Redesigning a nanobody against a DUF1905 domain-containing protein

The target is a DUF1905 domain-containing protein from Actinomycetota.

Target sequence: MEHEFEFDAQLRLWDARKSDSWTFADLPTSVADEIADLAEGVARGFGSVRVEVTIGTSTWRTSIFPGATTYVLPVKAAVRRAQGVEAGDVARVRLGLVDV

Starting nanobody, numbered sequentially along the chain: EVQLVESGGGLVQPGGSLRLSCAASGFTIGEYWISWVRQAPGKGLEWIGRITTGGTTSYNPSLKSLVTISRDNSKNTLYLQMNSLRAEDTATYYCARRDQLIFDPSTGRFKYMGYWGQGTTVTVSS

Predicted structure:
């Protein structure tokens, strides 16, 4: 990946649904601003961006989505179980832009 | 009460320019990511672009050469400058503040909840 980022993010539940299948990680605003600038030419739909994400030993491709104040990264329960993390925990995230 | 009010629409000749405004009330516009979207008659919503809290803009690649988003925090107002307008740019234009993503487990997709204005209509015609 030519454009990679590494940051800590707290995993939070999807409050409106309280689904145990998904949590979200909010990207730090400085990272999100940098991504918004780099991804301008490849943004999809309502501004989502394709990424490759690594948390611990889990690596997968997904999208980050514009939220109210930053990009939001969905994290599946399967990834959380594999890494031994829960909602409320802080995870170290590596994130690379795809097709940038 | 959170409100977004678009204005500045109207009739413009092909090749012309127009600046739309989005006046925010009930919140500070610079504290949220705000988008411009449009809907041509009989078509779905099309994303135009977005400005972040830090002022970084991003655009739909197909529209990037035609549009510029700017923000004036002292007036709590967002702008959409449109240039070289074509008949296909005829649409109702909206600004939107996304407030929350709601995961829909039945479809496996996210949908946006937030605040939308009533829109302002731009007609590009001779």

Every structure and every effect on binding described here comes from computation, not from an experiment.

Step 1. Q: In the binder's CDR3, Q100 grazes target W14 and I102 rests against it. Do the replacements Q100D and I102W hurt binding? A: No, they are predicted to help, and the pair enters the baseline. D100 forms a salt bridge with target R12, while W102 finds no lasting partner. Charge pairing may contribute here, but the two replacements arrive together, so neither can claim the gain.

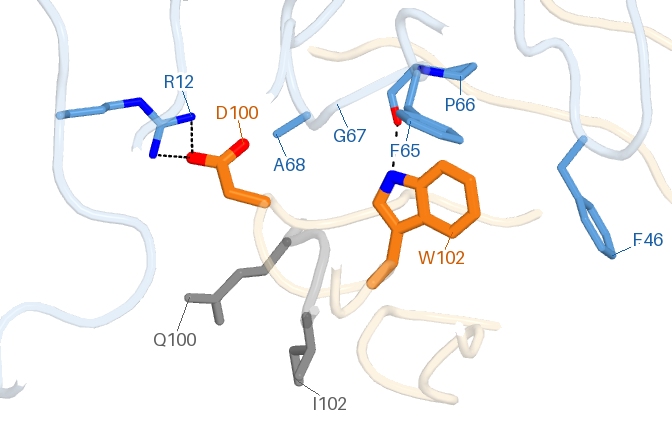
Q100D and I102W near target R12, F46 and F65 to A68, with the old binder overlaid on the new pose; old side chains are gray, new ones orange and target residues blue. The close-ups each come from a single predicted structure, whose polar contacts are dashed; the description keeps to bonds found in a majority of the models.

Step 2. Q: With binder D100 paired to target R12 and W102 lacking a steady contact, what consequence do D100G and W102V have? A: Predicted binding becomes much weaker, and the baseline stays. The variant cannot be placed reliably on the target, so its contacts are unknown. Glycine removes the charge and may also loosen the loop.

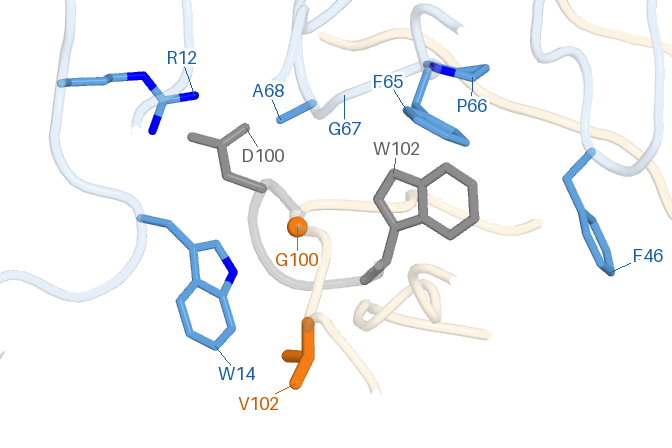
D100G and W102V overlaid on the earlier pose, near target R12, W14, F46 and F65.

Step 3. Q: T52 in the binder's CDR2 hydrogen-bonds to target D33, while P105 in CDR3 has no regular partner. What's the verdict on T52Y with P105Y? A: Strongly unfavorable: modelled binding is far weaker, and both are dropped. No trustworthy arrangement emerges. A bulky ring might crowd position 52, or losing proline might relax CDR3, but both ideas are conjecture.

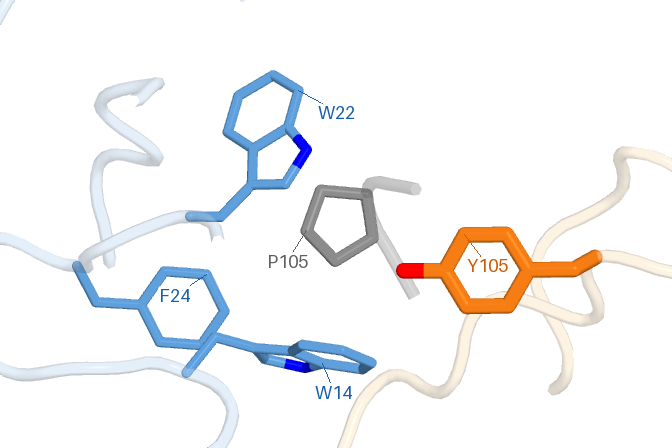
P105Y overlaid on the earlier pose, with target W14, W22 and F24.

Step 4. Q: In the baseline's CDR3, F103 only brushes target W14, and F110 has no consistent contact. Do F103H and F110V hurt binding? A: Yes, the prediction is weaker binding, so neither is kept. The variant's position is too uncertain for contacts to explain the loss, though the two phenyl rings may help shape the loop.

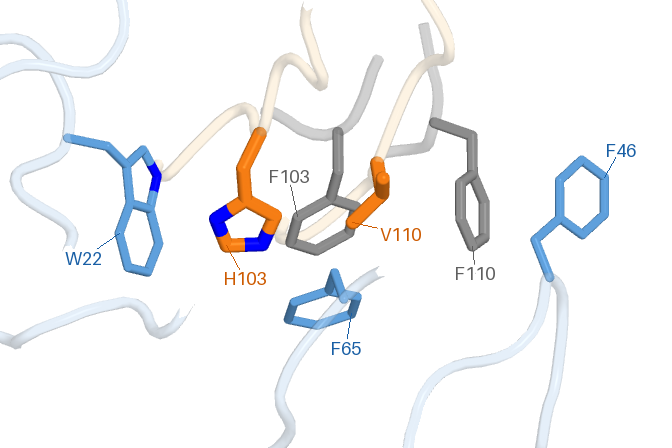
F103H and F110V with target W22, F46 and F65.

Step 5. Q: Binder W102 still has no stable hold on the target. What follows from W102V alone? A: Computed binding becomes weaker, and tryptophan stays. Again there is no dependable structure to show why. The drop is smaller than in step 2, which suggests that D100G adds damage of its own there.

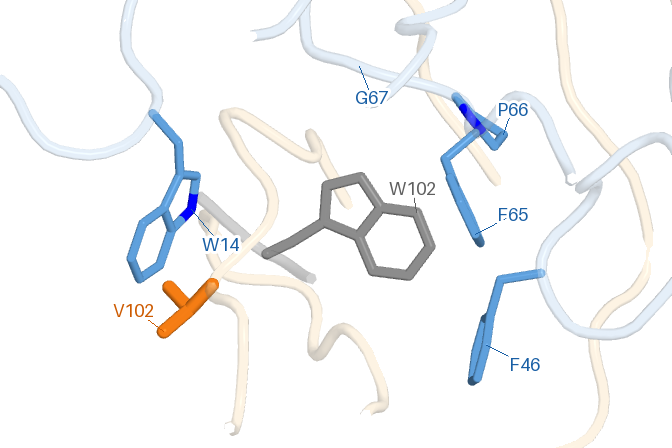
W102V overlaid on the earlier pose, near target W14, F46 and F65 to G67.

Step 6. Q: R98 in the binder's CDR3 lies against target F46. What's the verdict on R98F? A: Very favorable: predicted binding is far stronger, and F98 joins the baseline. It also lies against F46, and its backbone hydrogen-bonds to that of target A68. Binder W47 gains a hydrogen bond to the F46 backbone, while binder D100 loses its salt bridge. A neutral ring probably suits this aromatic neighbor better than arginine, whose charge is costly to shield from water.

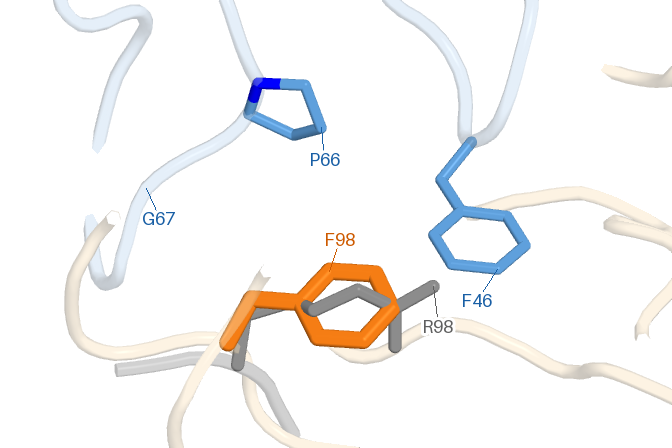
R98F beside target F46, P66 and G67.

Step 7. Q: T107 in the binder's CDR3 makes no persistent contact with the target. Does T107S hurt binding? A: No, modelled binding is essentially unchanged, and the baseline keeps threonine. Serine finds no partner either, so the missing methyl group presumably has little to do at the interface.

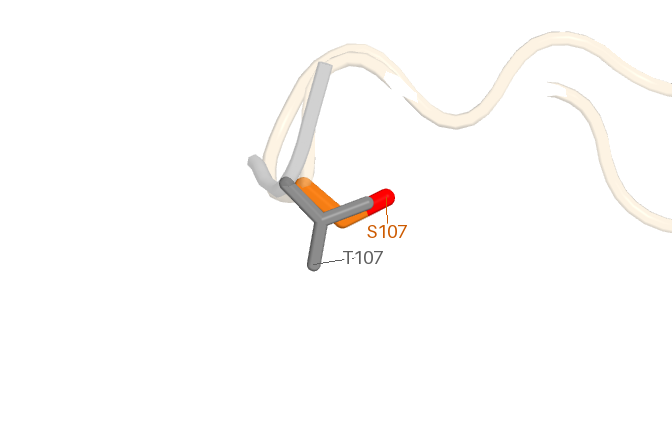
T107S, with no target residue close enough to be drawn.

Step 8. Q: S58 in the binder's CDR2 hydrogen-bonds to the backbone of target A36, and binder D100 now only skims target R12 and F24. What consequence do S58N and D100Q have? A: Practically none is predicted, and neither is carried forward. N58 keeps the hydrogen bond and adds packing against A36, while Q100 has no steady partner. Hydrogen bonds from binder T52 to target D33 and from binder L101 to target W14 disappear, so gains and losses may cancel.

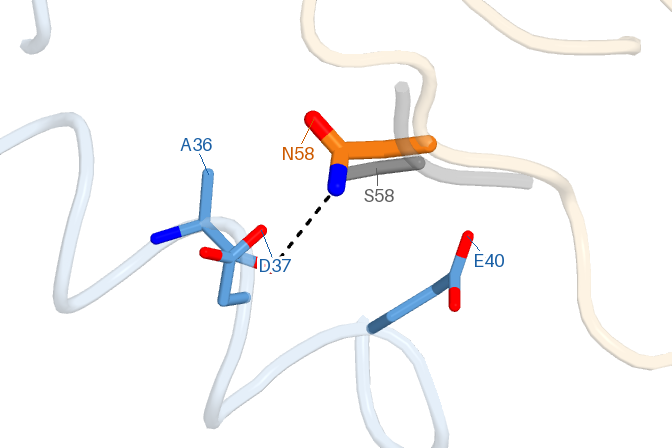
S58N beside target A36, D37 and E40.

Step 9. Q: Binder T53, in CDR2, just reaches target T69, while binder F110 now nestles among target W22, F24, F65 and P74. What's the verdict on T53K with F110I? A: Indifferent: computed binding shows no real change, and the baseline stands. K53 holds nothing consistently, and I110 retains only F65. Binder F103 settles against target F24, perhaps making up for the smaller side chain.

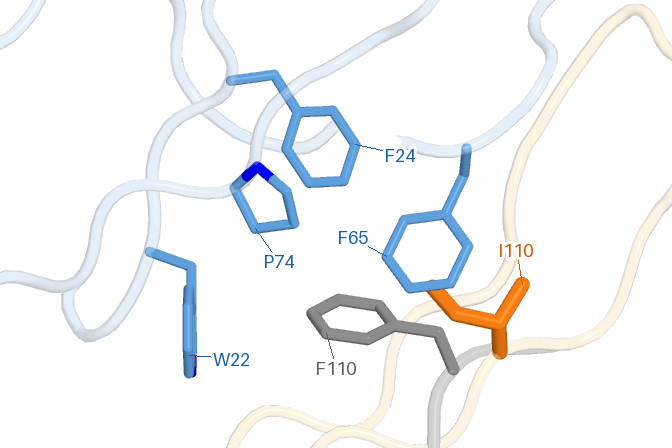
F110I with target W22, F24, F65 and P74.

Step 10. Q: Binder T52 and S58 hydrogen-bond to a target helix, at D33 and the A36 backbone respectively. Do T52L and S58N hurt binding? A: No, they are predicted to help, and both enter the baseline. Packing replaces those bonds, with L52 against D33 and N58 against target A36 and E40. Binder D99 gains a backbone hydrogen bond with target A68, and binder D100 regains its salt bridge. A closer fit may outweigh the lost polar bonds. Step 8 hints that N58 is not enough by itself, but neither replacement is tested alone.

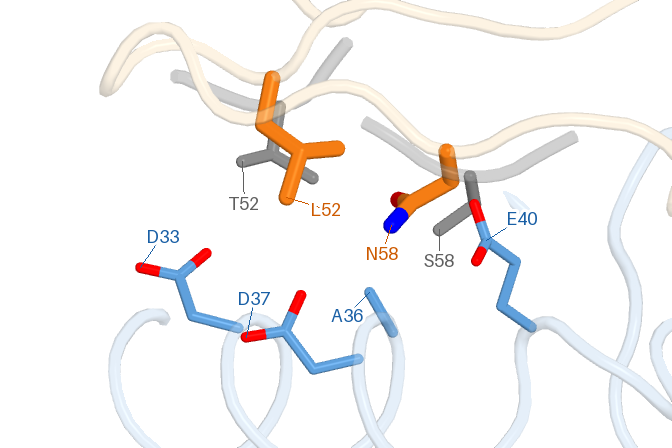
T52L and S58N along target D33, A36, D37 and E40.

Step 11. Q: Binder D100 pairs with target R12, and neighboring L101 fits against target F24, F65 and V72 while its backbone hydrogen-bonds to target W14. What follows from D100E with L101F? A: Binding is expected to weaken, so both are set aside. E100 loses the salt bridge, and F101 keeps only the backbone bond. Binder W47, R50 and N58 also lose contacts. Phenylalanine may be the wrong shape for the leucine's niche, although the longer acid could share the blame.

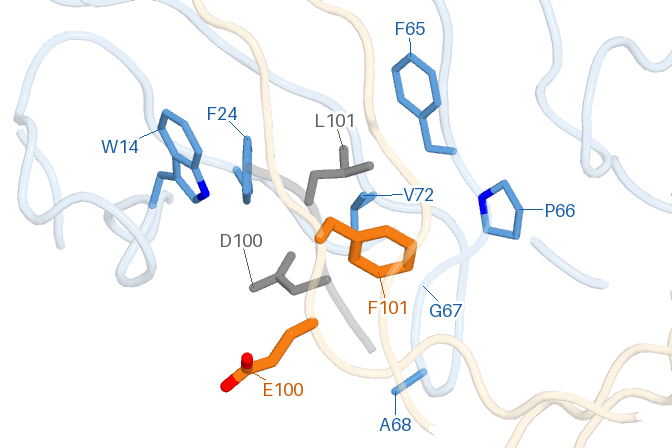
D100E and L101F near target W14, F24, F65 and V72.

Step 12. Q: W33 in the binder's CDR1 sits among target A32, P66 and A68 to Y71, hydrogen-bonding to the A68 and T69 backbones, while binder W102 now leans on target W14. What's the verdict on W33F with W102I? A: Very unfavorable: predicted binding is far weaker, and the baseline holds. I102 still meets W14, but F33 loses the T69 bond and the packing with A32, A68 and Y71. Contacts of binder W47 and R50 also rearrange. W33F is the likelier cause, since phenylalanine is smaller and lacks tryptophan's ring NH.

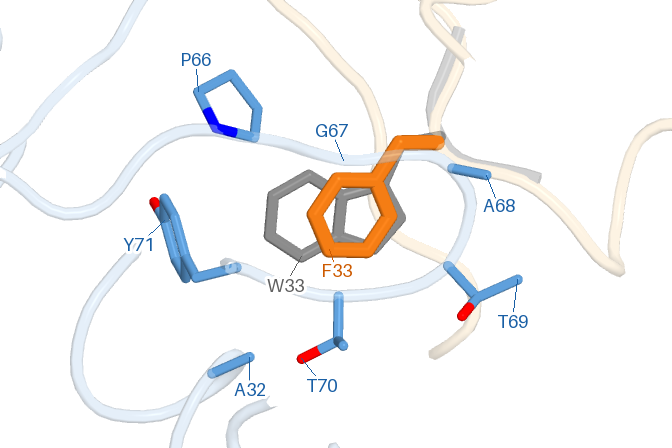
W33F amid target A32 and P66 to Y71.

Step 13. Q: Y112 in the binder's CDR3 touches target F46, F65 and P66. Does Y112P hurt binding? A: No, computed binding is about the same, and tyrosine remains. P112 keeps only F46, which binder V37 now also touches. Binder D99, D100 and W102 lose their links to target A68, R12 and W14 respectively. The contacts do not explain why these losses cost so little.

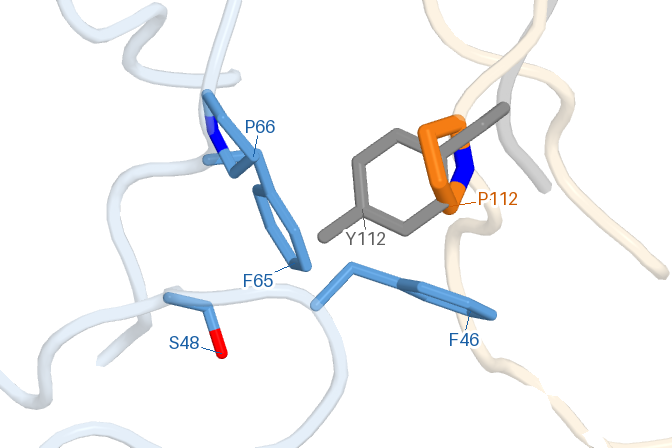
Y112P with target F46, S48, F65 and P66.

Step 14. Q: Binder W33 occupies its site between target A32 and P66 to Y71, and binder Y112 rests on target F46, F65 and P66. What consequence do W33R and Y112V have? A: Modelled binding becomes much weaker, and both are discarded. No reliable complex is available to inspect. Since position 112 tolerates even proline, suspicion falls on W33R, which puts a flexible, charged chain in place of a broad ring.

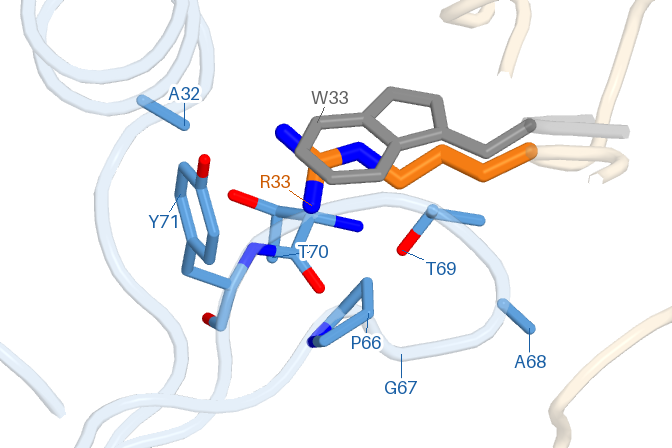
W33R with target A32 and P66 to Y71.

Step 15. Q: Binder D100 has its salt bridge to target R12. What's the verdict on D100Q alone? A: Indifferent: no real change is predicted, and aspartate stays. Q100 has no lasting contact, and the backbone bond between binder D99 and target A68 goes too. The salt bridge seems to be worth little in this baseline, perhaps because water competes well for both charges.

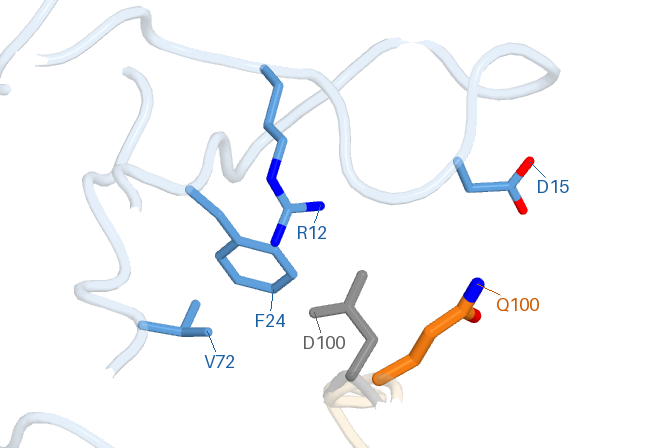
D100Q near target R12, D15, F24 and V72.

Step 16. Q: R50 in the binder's CDR2 hydrogen-bonds to target Y71 and the backbone of target G47, while binder Y112 meets target F46, F65 and P66. Do R50M and Y112F hurt binding? A: Yes, predicted binding falls, and neither is adopted. M50 lies against target P66 and Y71 without hydrogen bonds, and F112 retains only F46. Despite some new packing elsewhere, binder W47 loses its bond to F46, and binder N58 its packing with target A36 and E40. Given step 13, the loss of arginine's hydrogen bonds is the more plausible cause.

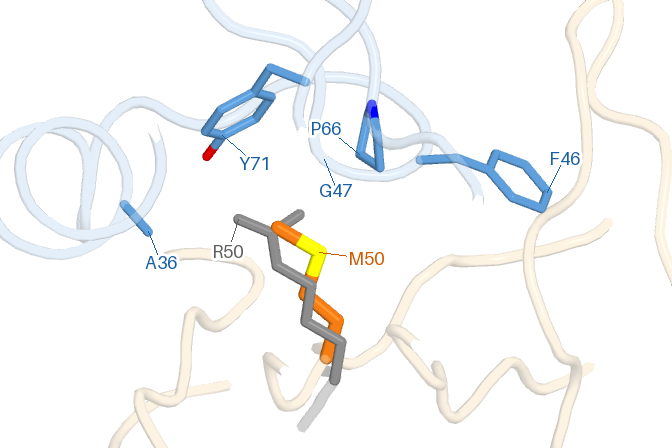
R50M among target A36, F46, G47, P66 and Y71.

Step 17. Q: Binder W102 rests on target W14 in the present baseline. What consequence does W102V have now? A: Essentially none for computed binding, and the baseline is retained. Valine also reaches W14. The same replacement is harmful in step 5, so the changes adopted since then may have made the interface less dependent on the large ring.

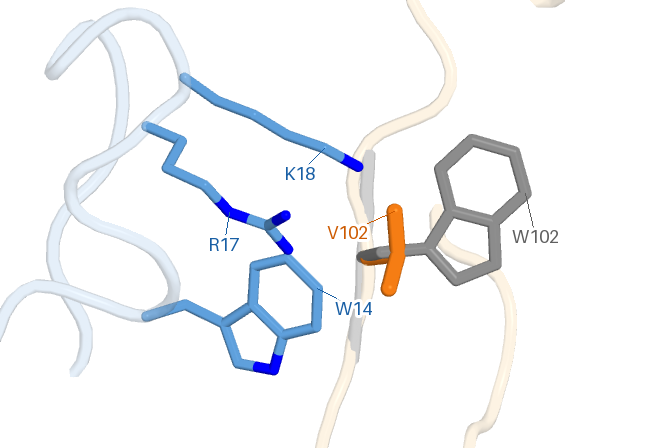
W102V beside target W14, R17 and K18.

Step 18. Q: Binder L52 sits against target D33, and binder W102 against target W14. What's the verdict on L52T with W102P? A: Unfavorable: modelled binding is weaker, and neither is kept. T52 recovers its hydrogen bond to D33, while P102 shifts to target F65. Some packing appears elsewhere, but binder F98 loses its links to target P66 and A68, and binder N58 leaves target E40. Proline may distort CDR3, or the leucine may be missed; this pair cannot tell us which.

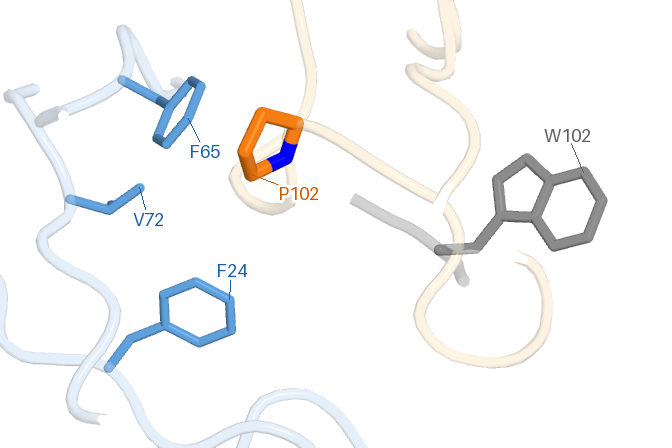
W102P near target F24, F65 and V72, with the old binder overlaid on the new pose.

The best design overall is the baseline from step 10, which carries T52L, S58N, R98F, Q100D and I102W. It is predicted to bind far more strongly than the starting nanobody, and its interface is modelled with confidence.

Final sequence: EVQLVESGGGLVQPGGSLRLSCAASGFTIGEYWISWVRQAPGKGLEWIGRILTGGTTNYNPSLKSLVTISRDNSKNTLYLQMNSLRAEDTATYYCARFDDLWFDPSTGRFKYMGYWGQGTTVTVSS

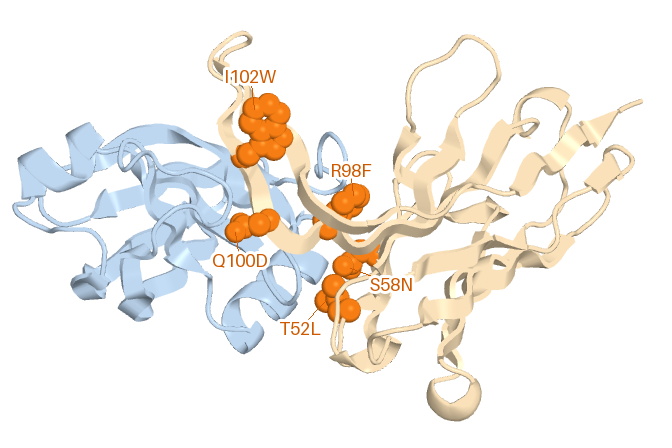
The whole final complex, with the target pale blue, the binder pale orange and the side chains that differ from the start as orange spheres.

So what does this target want from a binder? The predictions favor aromatic side chains around target F46 and the stretch from P66 to Y71. Phenylalanine at binder position 98 gives the one large gain traced to a single replacement, and both variants that remove binder W33 fare far worse. Paired replacements also point, less firmly, to a hydrogen-bonding arginine at binder position 50, leucine at 101 against target F24, F65 and V72, and leucine at 52 together with asparagine at 58 along target D33 to E40.

In the later baselines, predicted binding tolerates glutamine at binder position 100, valine at 102, serine at 107, isoleucine at 110 alongside lysine at 53, and proline at 112, so a visible contact is not always a necessary one. The predictions argue against shrinking or charging position 33 and against removing the hydrogen-bond donors at 50. They also counsel caution with tyrosine at 52 or 105, glycine at 100, phenylalanine at 101, proline at 102, and replacing F103 and F110 together, though each of these is seen only as part of a pair.